# Design review: a minibinder against Scandinavium type 1 fimbria pilin

The target was a type 1 fimbria pilin from Scandinavium.

Target sequence: MMFKNIAYTTLTAALFAAGAAHAGAITIEGGTVDFTGEVVDPACTAVASTPTVTLDPVSSTLLASAGQPAGQQKDFSITLQNCNTTVLKNVGITFNGTGDDTLPNALKNTASAGAATHVALQLYGPDDQILALGSDSSIVAVQDGADTAIPFKVDYIATDAAATAGSVAATATFNINYS

Starting binder: QKYNFNLIKEIRPHPFIYDPEKETNEEIEERHEAYVEEARERGELTDEEAEEHRRVFREFMEKRKAEQ

Structure prediction before any mutation:
Amino acid sequence: MMFKNIAYTTLTAALFAAGAAHAGAITIEGGTVDFTGEVVDPACTAVASTPTVTLDPVSSTLLASAGQPAGQQKDFSITLQNCNTTVLKNVGITFNGTGDDTLPNALKNTASAGAATHVALQLYGPDDQILALGSDSSIVAVQDGADTAIPFKVDYIATDAAATAGSVAATATFNINYS
Amino acid sequence: QKYNFNLIKEIRPHPFIYDPEKETNEEIEERHEAYVEEARERGELTDEEAEEHRRVFREFMEKRKAEQ
């Protein structure tokens, strides 16, 4: 029954129905599929909506030295839902976005009129270490049968000179890594 | 074995920077409101996001004034 139906589709469809993948990436919500003939389910199947992360205002005097963070880290979390630990037990995040021209590990300020200059936003992972854009965060344990909250922080950081007062805006997307 | 899932979900930090040496409290407040309203009109903030930004800013300014 199933193999006959797969034969009606292209040869590619039968390959996608095979079991768990062992060599890299498995995709359920917008990721990738490893073509090893196996499919591995993610530990969590939904992502809670994340509200806008609103930082406290910062004095430009805390951003007067190139490369220094303001020291006003704001906590936020990515919360995963419908979690099961039968196969995959750990989770981390990779954030992607436009890096600052001079400090590419940090999110670039893309604000328009009245924009602050010489400032970016630095992310920090669950281990409280700098989390560069494009780098995997430290992992946290998946919570079986419950929501899994992955904690992060974000702060202002001066880039190549003293920051100026003004508006800041940035956006990041993310990948979910299970292990 | 590590498995990666590429997901298009966003975080949007909404920070604000002021210059305590060049701006009075009234100037900071005026500039913040102008920023939030302009961002809302341009679709960069929803009405709910704009209110959250105002709430965080008001709490910050209350603390700042109490310390002055």

All structures and binding outcomes here were computed, and none was tested by experiment.

## Q1S

Predicted binding after Q1S was about the same, and the edit was not kept. Glutamine and serine at the binder's N-terminus both only grazed target Y178 and S179, so there was probably little to gain or lose.

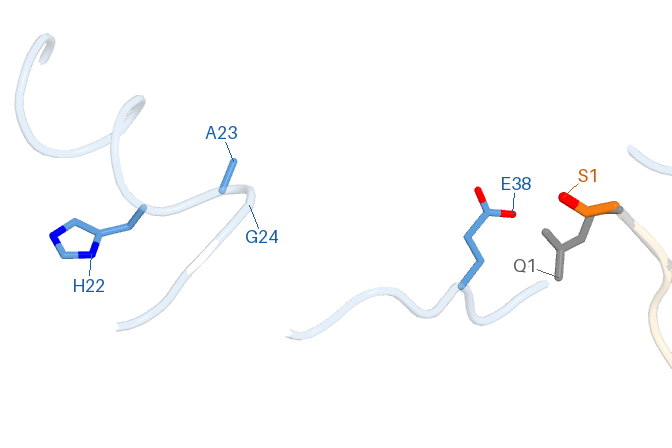
Q1S near target H22, A23, G24 and E38, with the old side chain in gray, the new one in orange and target residues in blue. Here and below, any dashes link polar atoms that lie close in one sampled model; the description keeps to bonds found in a majority of the models.

## F16H

For the F16H mutant, predicted binding deteriorated sharply. In the parent, F16 in the second strand hydrogen-bonded through its backbone to target V58 and Y156, whereas the mutant could not be placed reliably. Histidine could in principle make the same bonds, so these contacts did not explain the loss. F16 stayed.

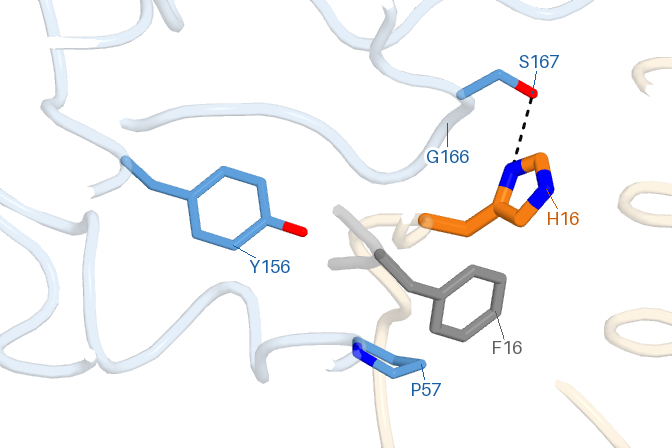
F16H with target P57, Y156, G166 and S167.

## E49L and F60I

For this binder, E49L with F60I hindered predicted binding. In the parent's second helix, E49 hydrogen-bonded to and rested against target T52, while F60 lay on target P57. The mutant had no dependable pose and was dropped. Leucine cannot make that side-chain hydrogen bond, and isoleucine lacks an aromatic face to set against proline, so either edit could have been responsible.

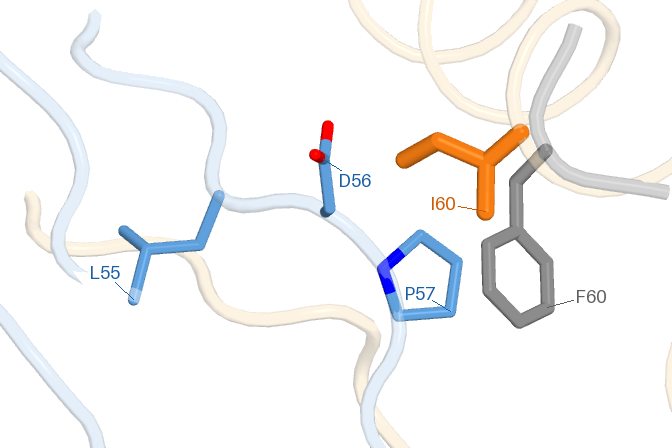
F60I overlaid on the parent's pose, beside target L55, D56 and P57.

## E44M

The E44M mutant, modelled with the target, was seemingly a weaker binder and was discarded. Binder loop residue E44 had only brushed target S112, and the mutant's placement was uncertain. So marginal a contact did not account for the result, although an exposed loop may simply suit a charged residue better.

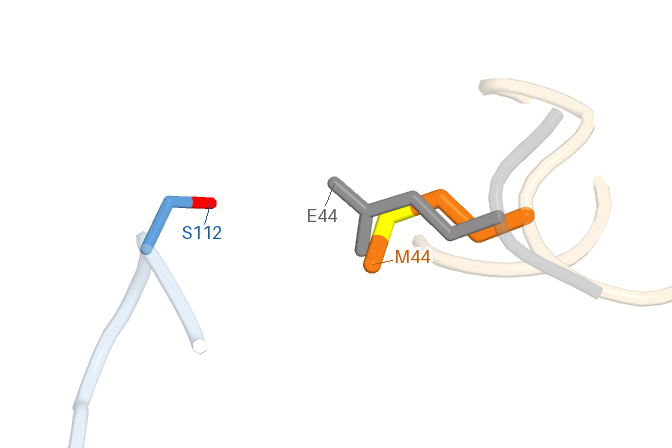
E44M beside target S112.

## I17N and D19V

Incorporating I17N and D19V was predicted to reduce affinity greatly, and neither was kept. Binder I17, in the second strand, had nestled among target V58, S60, V119, Y156, A165 and V168, with a backbone hydrogen bond to G166. Binder loop residue D19 had only skimmed target S60 and A165. No reliable complex emerged for the mutant. A polar amide in a largely hydrophobic pocket was the likelier cause, though the edits were not separated.

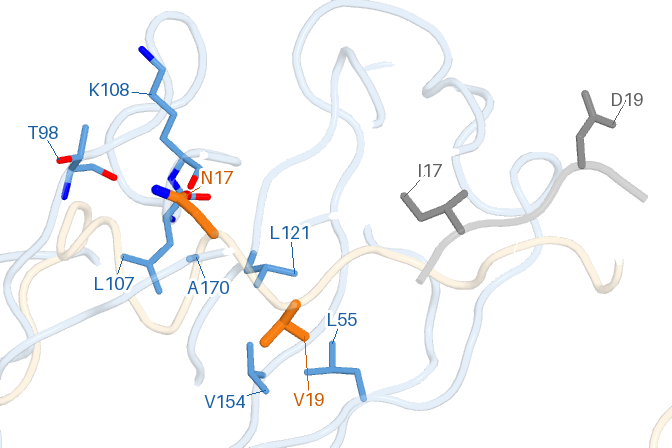
I17N and D19V overlaid on the parent's pose, with target residues including L55, L107, L121 and V154.

## P13L

Within the binder, P13L increased predicted affinity, and this mutant became the parent. P13, in the second strand, had touched target L121 and A170. Leucine kept those contacts, reached target V53 and V154, and added a backbone hydrogen bond with A170. Nearby, binder I11 gained packing against target P51 and F174, and binder R12 paired with the backbone of target V53.

Proline has no amide hydrogen to donate and fits poorly into a regular strand. Leucine probably improved strand pairing while filling more of the hydrophobic groove.

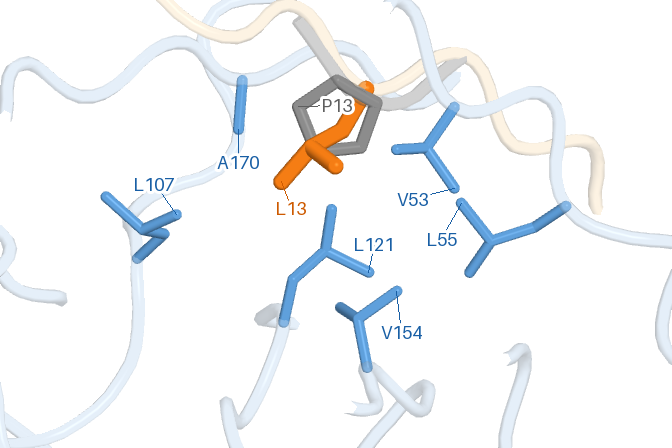
P13L among target V53, L55, L107, L121, V154 and A170.

## Y35F

Computed binding after Y35F was about the same, so the parent stood. Either ring, projecting from the binder's first helix, leaned on target S167, suggesting that the hydroxyl contributed little. Binder F5 also picked up target G30, without evident benefit.

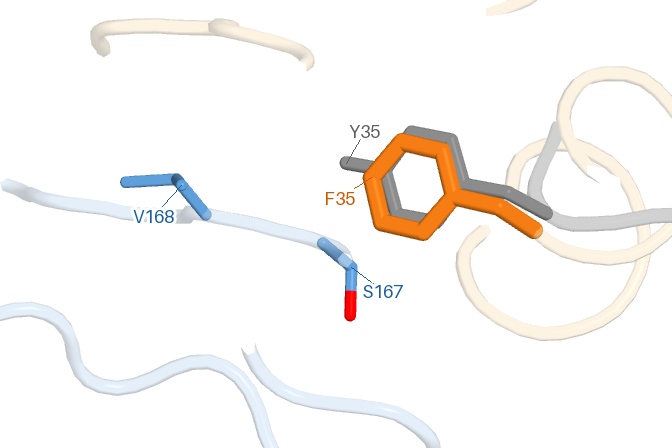
Y35F beside target S167 and V168.

## N6P and Y18V

For the mutant carrying the loop edits N6P and Y18V, predicted binding deteriorated, and both were dropped. Binder position 6 made only glancing contact before and after. Binder Y18 had covered target P57, V58 and S59; valine lost that packing but retained the backbone hydrogen bonds to V58 and S60.

Binder E21 and F57 also lost their respective contacts with target T61 and P57, while binder F16 gained target S167. Removing the ring plausibly loosened this region, but a cost from the proline could not be excluded.

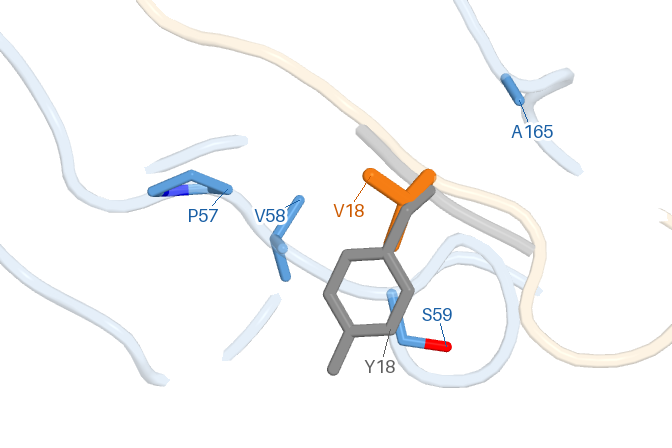
Y18V with target P57, V58, S59 and A165.

## I11V and L13P

For this binder, I11V with L13P hindered modelled binding, and the parent was retained. The shorter valine kept target F76 and the backbone bond with A172 and gained V53, but no longer packed against P51, F95, A172 or F174. Proline at binder position 13 kept only target L121 and forfeited the backbone bond with A170. Since L13P reversed an earlier gain, it probably contributed, while the effect of I11V alone remained unknown.

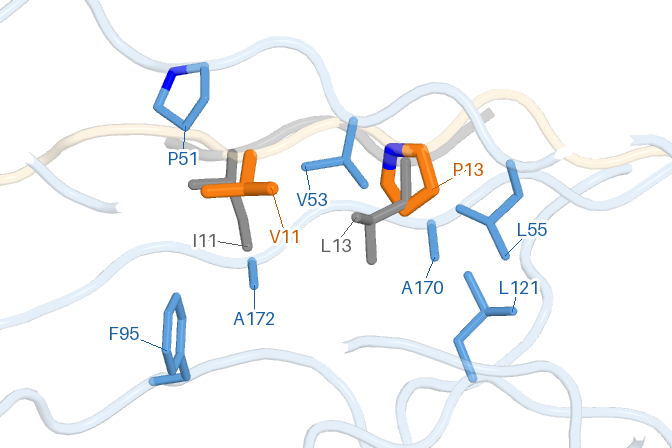
I11V and L13P among target P51, V53, L55, F95, L121, A170 and A172.

## H14I and P15G

The mutant with H14I and P15G, modelled in complex with the target, was seemingly a much stronger binder and became the parent. In the second strand, I14 kept histidine's backbone bonds with target V53 and L55 and added packing against T52. G15 gave up proline's contacts with target L55, L121, Y156 and V168, but formed a backbone hydrogen bond with V168.

Binder R12 and I17 gained target T52 and L63, respectively. Meanwhile, binder I11 lost target P51, and binder L13 stopped packing on target L121 and A170. Better strand pairing may have outweighed the lost packing, since isoleucine favors strands and glycine supplies the amide hydrogen that proline lacks. Neither edit was tested alone.

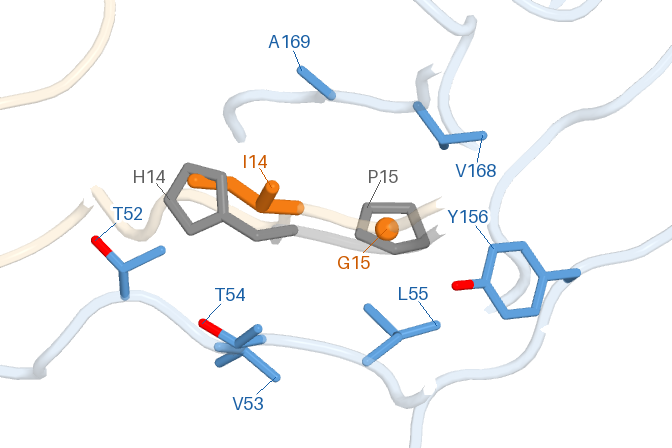
H14I and P15G with target T52, V53, T54, L55, Y156, V168 and A169.

## F57P

Incorporating F57P was predicted to reduce affinity severely, so it was rejected. Binder F57, in the second helix, had rested on target P57, which the new proline scarcely reached. The contact of binder E21 with target T61 and the hydrogen bond from binder E44 to target S112 also disappeared, and new contacts from binder F16, R31 and Y35 did not compensate. Besides removing an aromatic surface, proline may have distorted the helix.

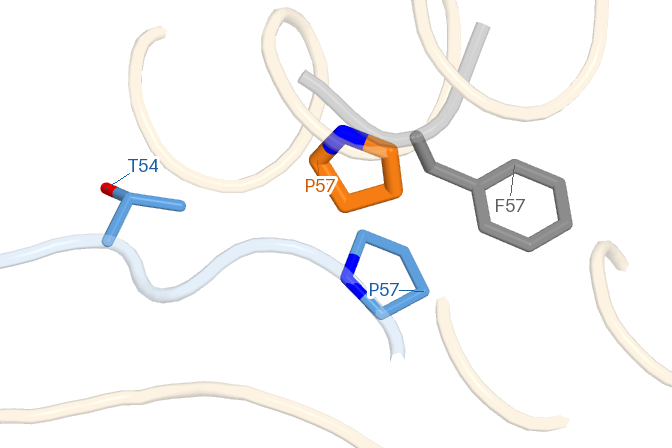
Binder edit F57P beside target T54 and P57.

## F16R and I17K

Within the binder, F16R with I17K greatly decreased predicted affinity, and the pair was discarded. The parent's F16 made backbone bonds to target V58 and Y156, and its I17 occupied the pocket lined by target V58, L63, V119, Y156 and V168, among others. The mutant had no trustworthy pose. Burying lysine there would probably be costly, but F16H had shown that position 16 was sensitive too.

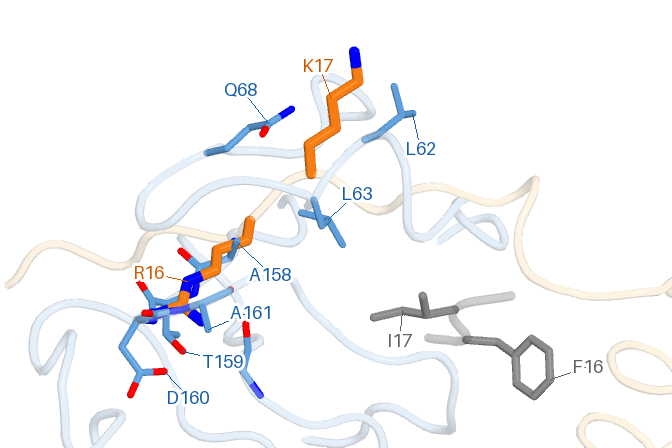
F16R and I17K overlaid on the parent's pose, with target residues including L62, L63, H118 and A158.

## L7Y

Predicted binding after L7Y was about the same, and leucine stayed. L7, in the loop between the binder's strands, had only grazed target F174, whereas tyrosine lay against target V47 and I176. The added contact brought no clear advantage.

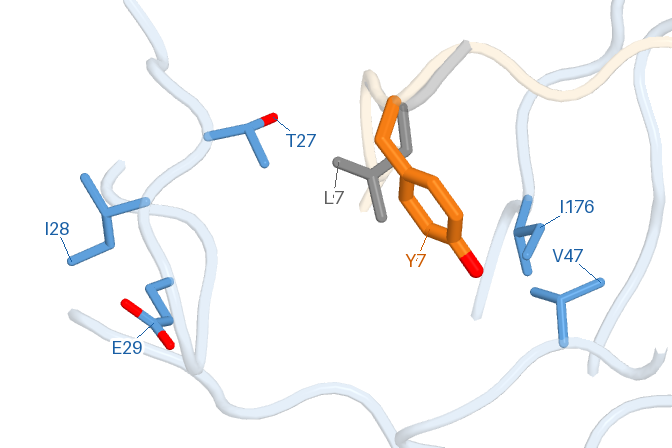
L7Y with target T27, I28, E29, V47 and I176.

## H53N

For the H53N mutant, predicted binding improved, making it the new parent. Both histidine and asparagine, in the binder's second helix, made only faint contact with target T54. The contacts did not explain the gain.

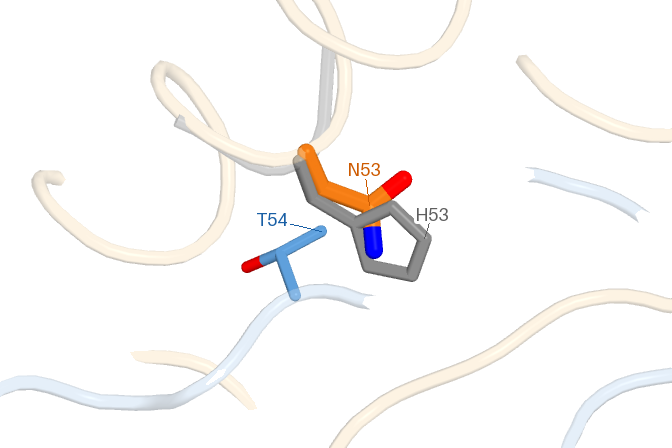
H53N beside target T54.

## K9N

For this binder, K9N was essentially binding-neutral in the model and was not adopted. Both residues, at the start of the second strand, packed against target F174 and paired with its backbone, suggesting that the charge was dispensable. Binder I11 traded target V53 for F174, and binder L13 regained packing on target A170.

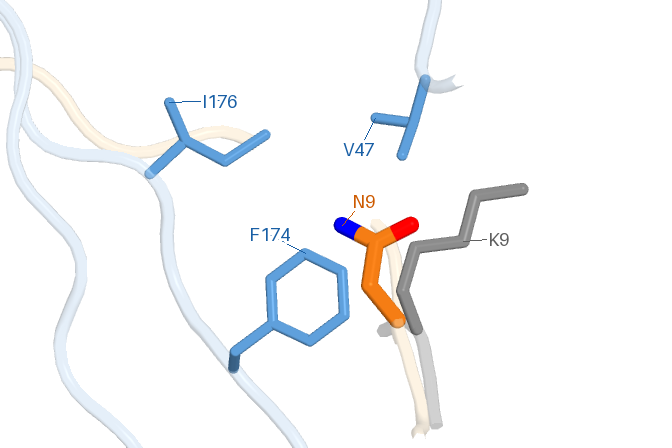
K9N with target V47, F174 and I176.

## E10Q

The E10Q mutant, modelled with the target, was seemingly no different as a binder, so E10 remained. This second-strand glutamate touched target T171, and glutamine reached T173 as well. Binder I11 exchanged target T50 and V53 for P51 and F174, and binder L13 picked up target A170. The uncharged threonine surface appeared to accept an acid or an amide equally well.

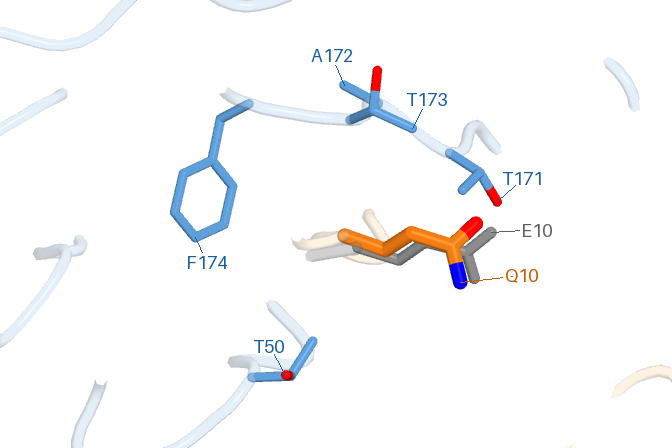
E10Q with target T50, T171, A172, T173 and F174.

## L13F

Incorporating L13F left predicted affinity about unchanged, and the parent stood. Phenylalanine preserved leucine's contacts with target V53 and V154 and the backbone bond with A170, while extending to L55, F76, L107, L121 and L123. That the extra packing did not help suggested that the earlier gain over proline owed more to the backbone than to side-chain size.

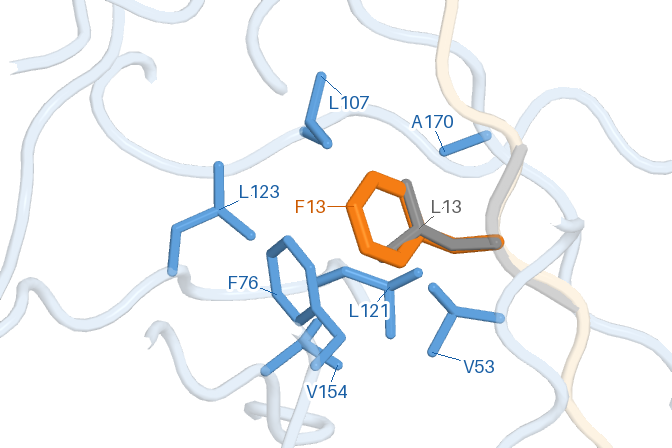
L13F among target V53, F76, L107, L121, L123, V154 and A170.

## The resulting design

The best design carried P13L, H14I, P15G and H53N, and was predicted to bind far better than the starting binder.

Final sequence: QKYNFNLIKEIRLIGFIYDPEKETNEEIEERHEAYVEEARERGELTDEEAEENRRVFREFMEKRKAEQ

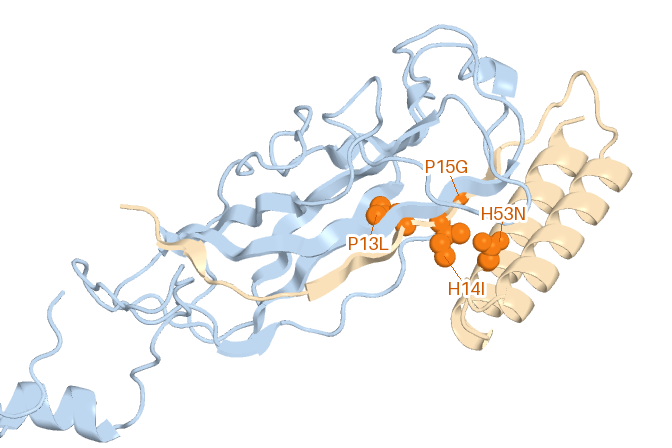
The final complex, with the target in pale blue, the binder in pale orange and side chains that differ from the start as orange spheres.

## What this target wants from a binder

The predictions favored an extended binder strand whose backbone paired with the target on both sides: V53, L55 and V58 along one edge, and G166, V168, A170, A172 and F174 along the other. Binder Y3 and F5, which were never edited, continued the pairing at target Y178 and I176.

Hydrophobic side chains at binder positions 11, 13 and 17 filled the groove. The best design had isoleucine at 11 and 17, though alternatives there were tried only in double mutants, and leucine or phenylalanine served at 13. Isoleucine at 14 and glycine at 15 were favored as a pair, and phenylalanine was strongly preferred to histidine at 16. The models also favored keeping the binder's aromatic Y18, F57 and F60 around target P57 and, for unclear reasons, glutamate at binder position 44 and asparagine at 53. Binder positions 1, 7, 9, 10 and 35 tolerated the substitutions tried.

The predictions argued against proline within the pairing strand or at binder position 57, and against polar or charged replacements at 16 and 17. Extra side-chain contact alone was no assurance of better predicted binding.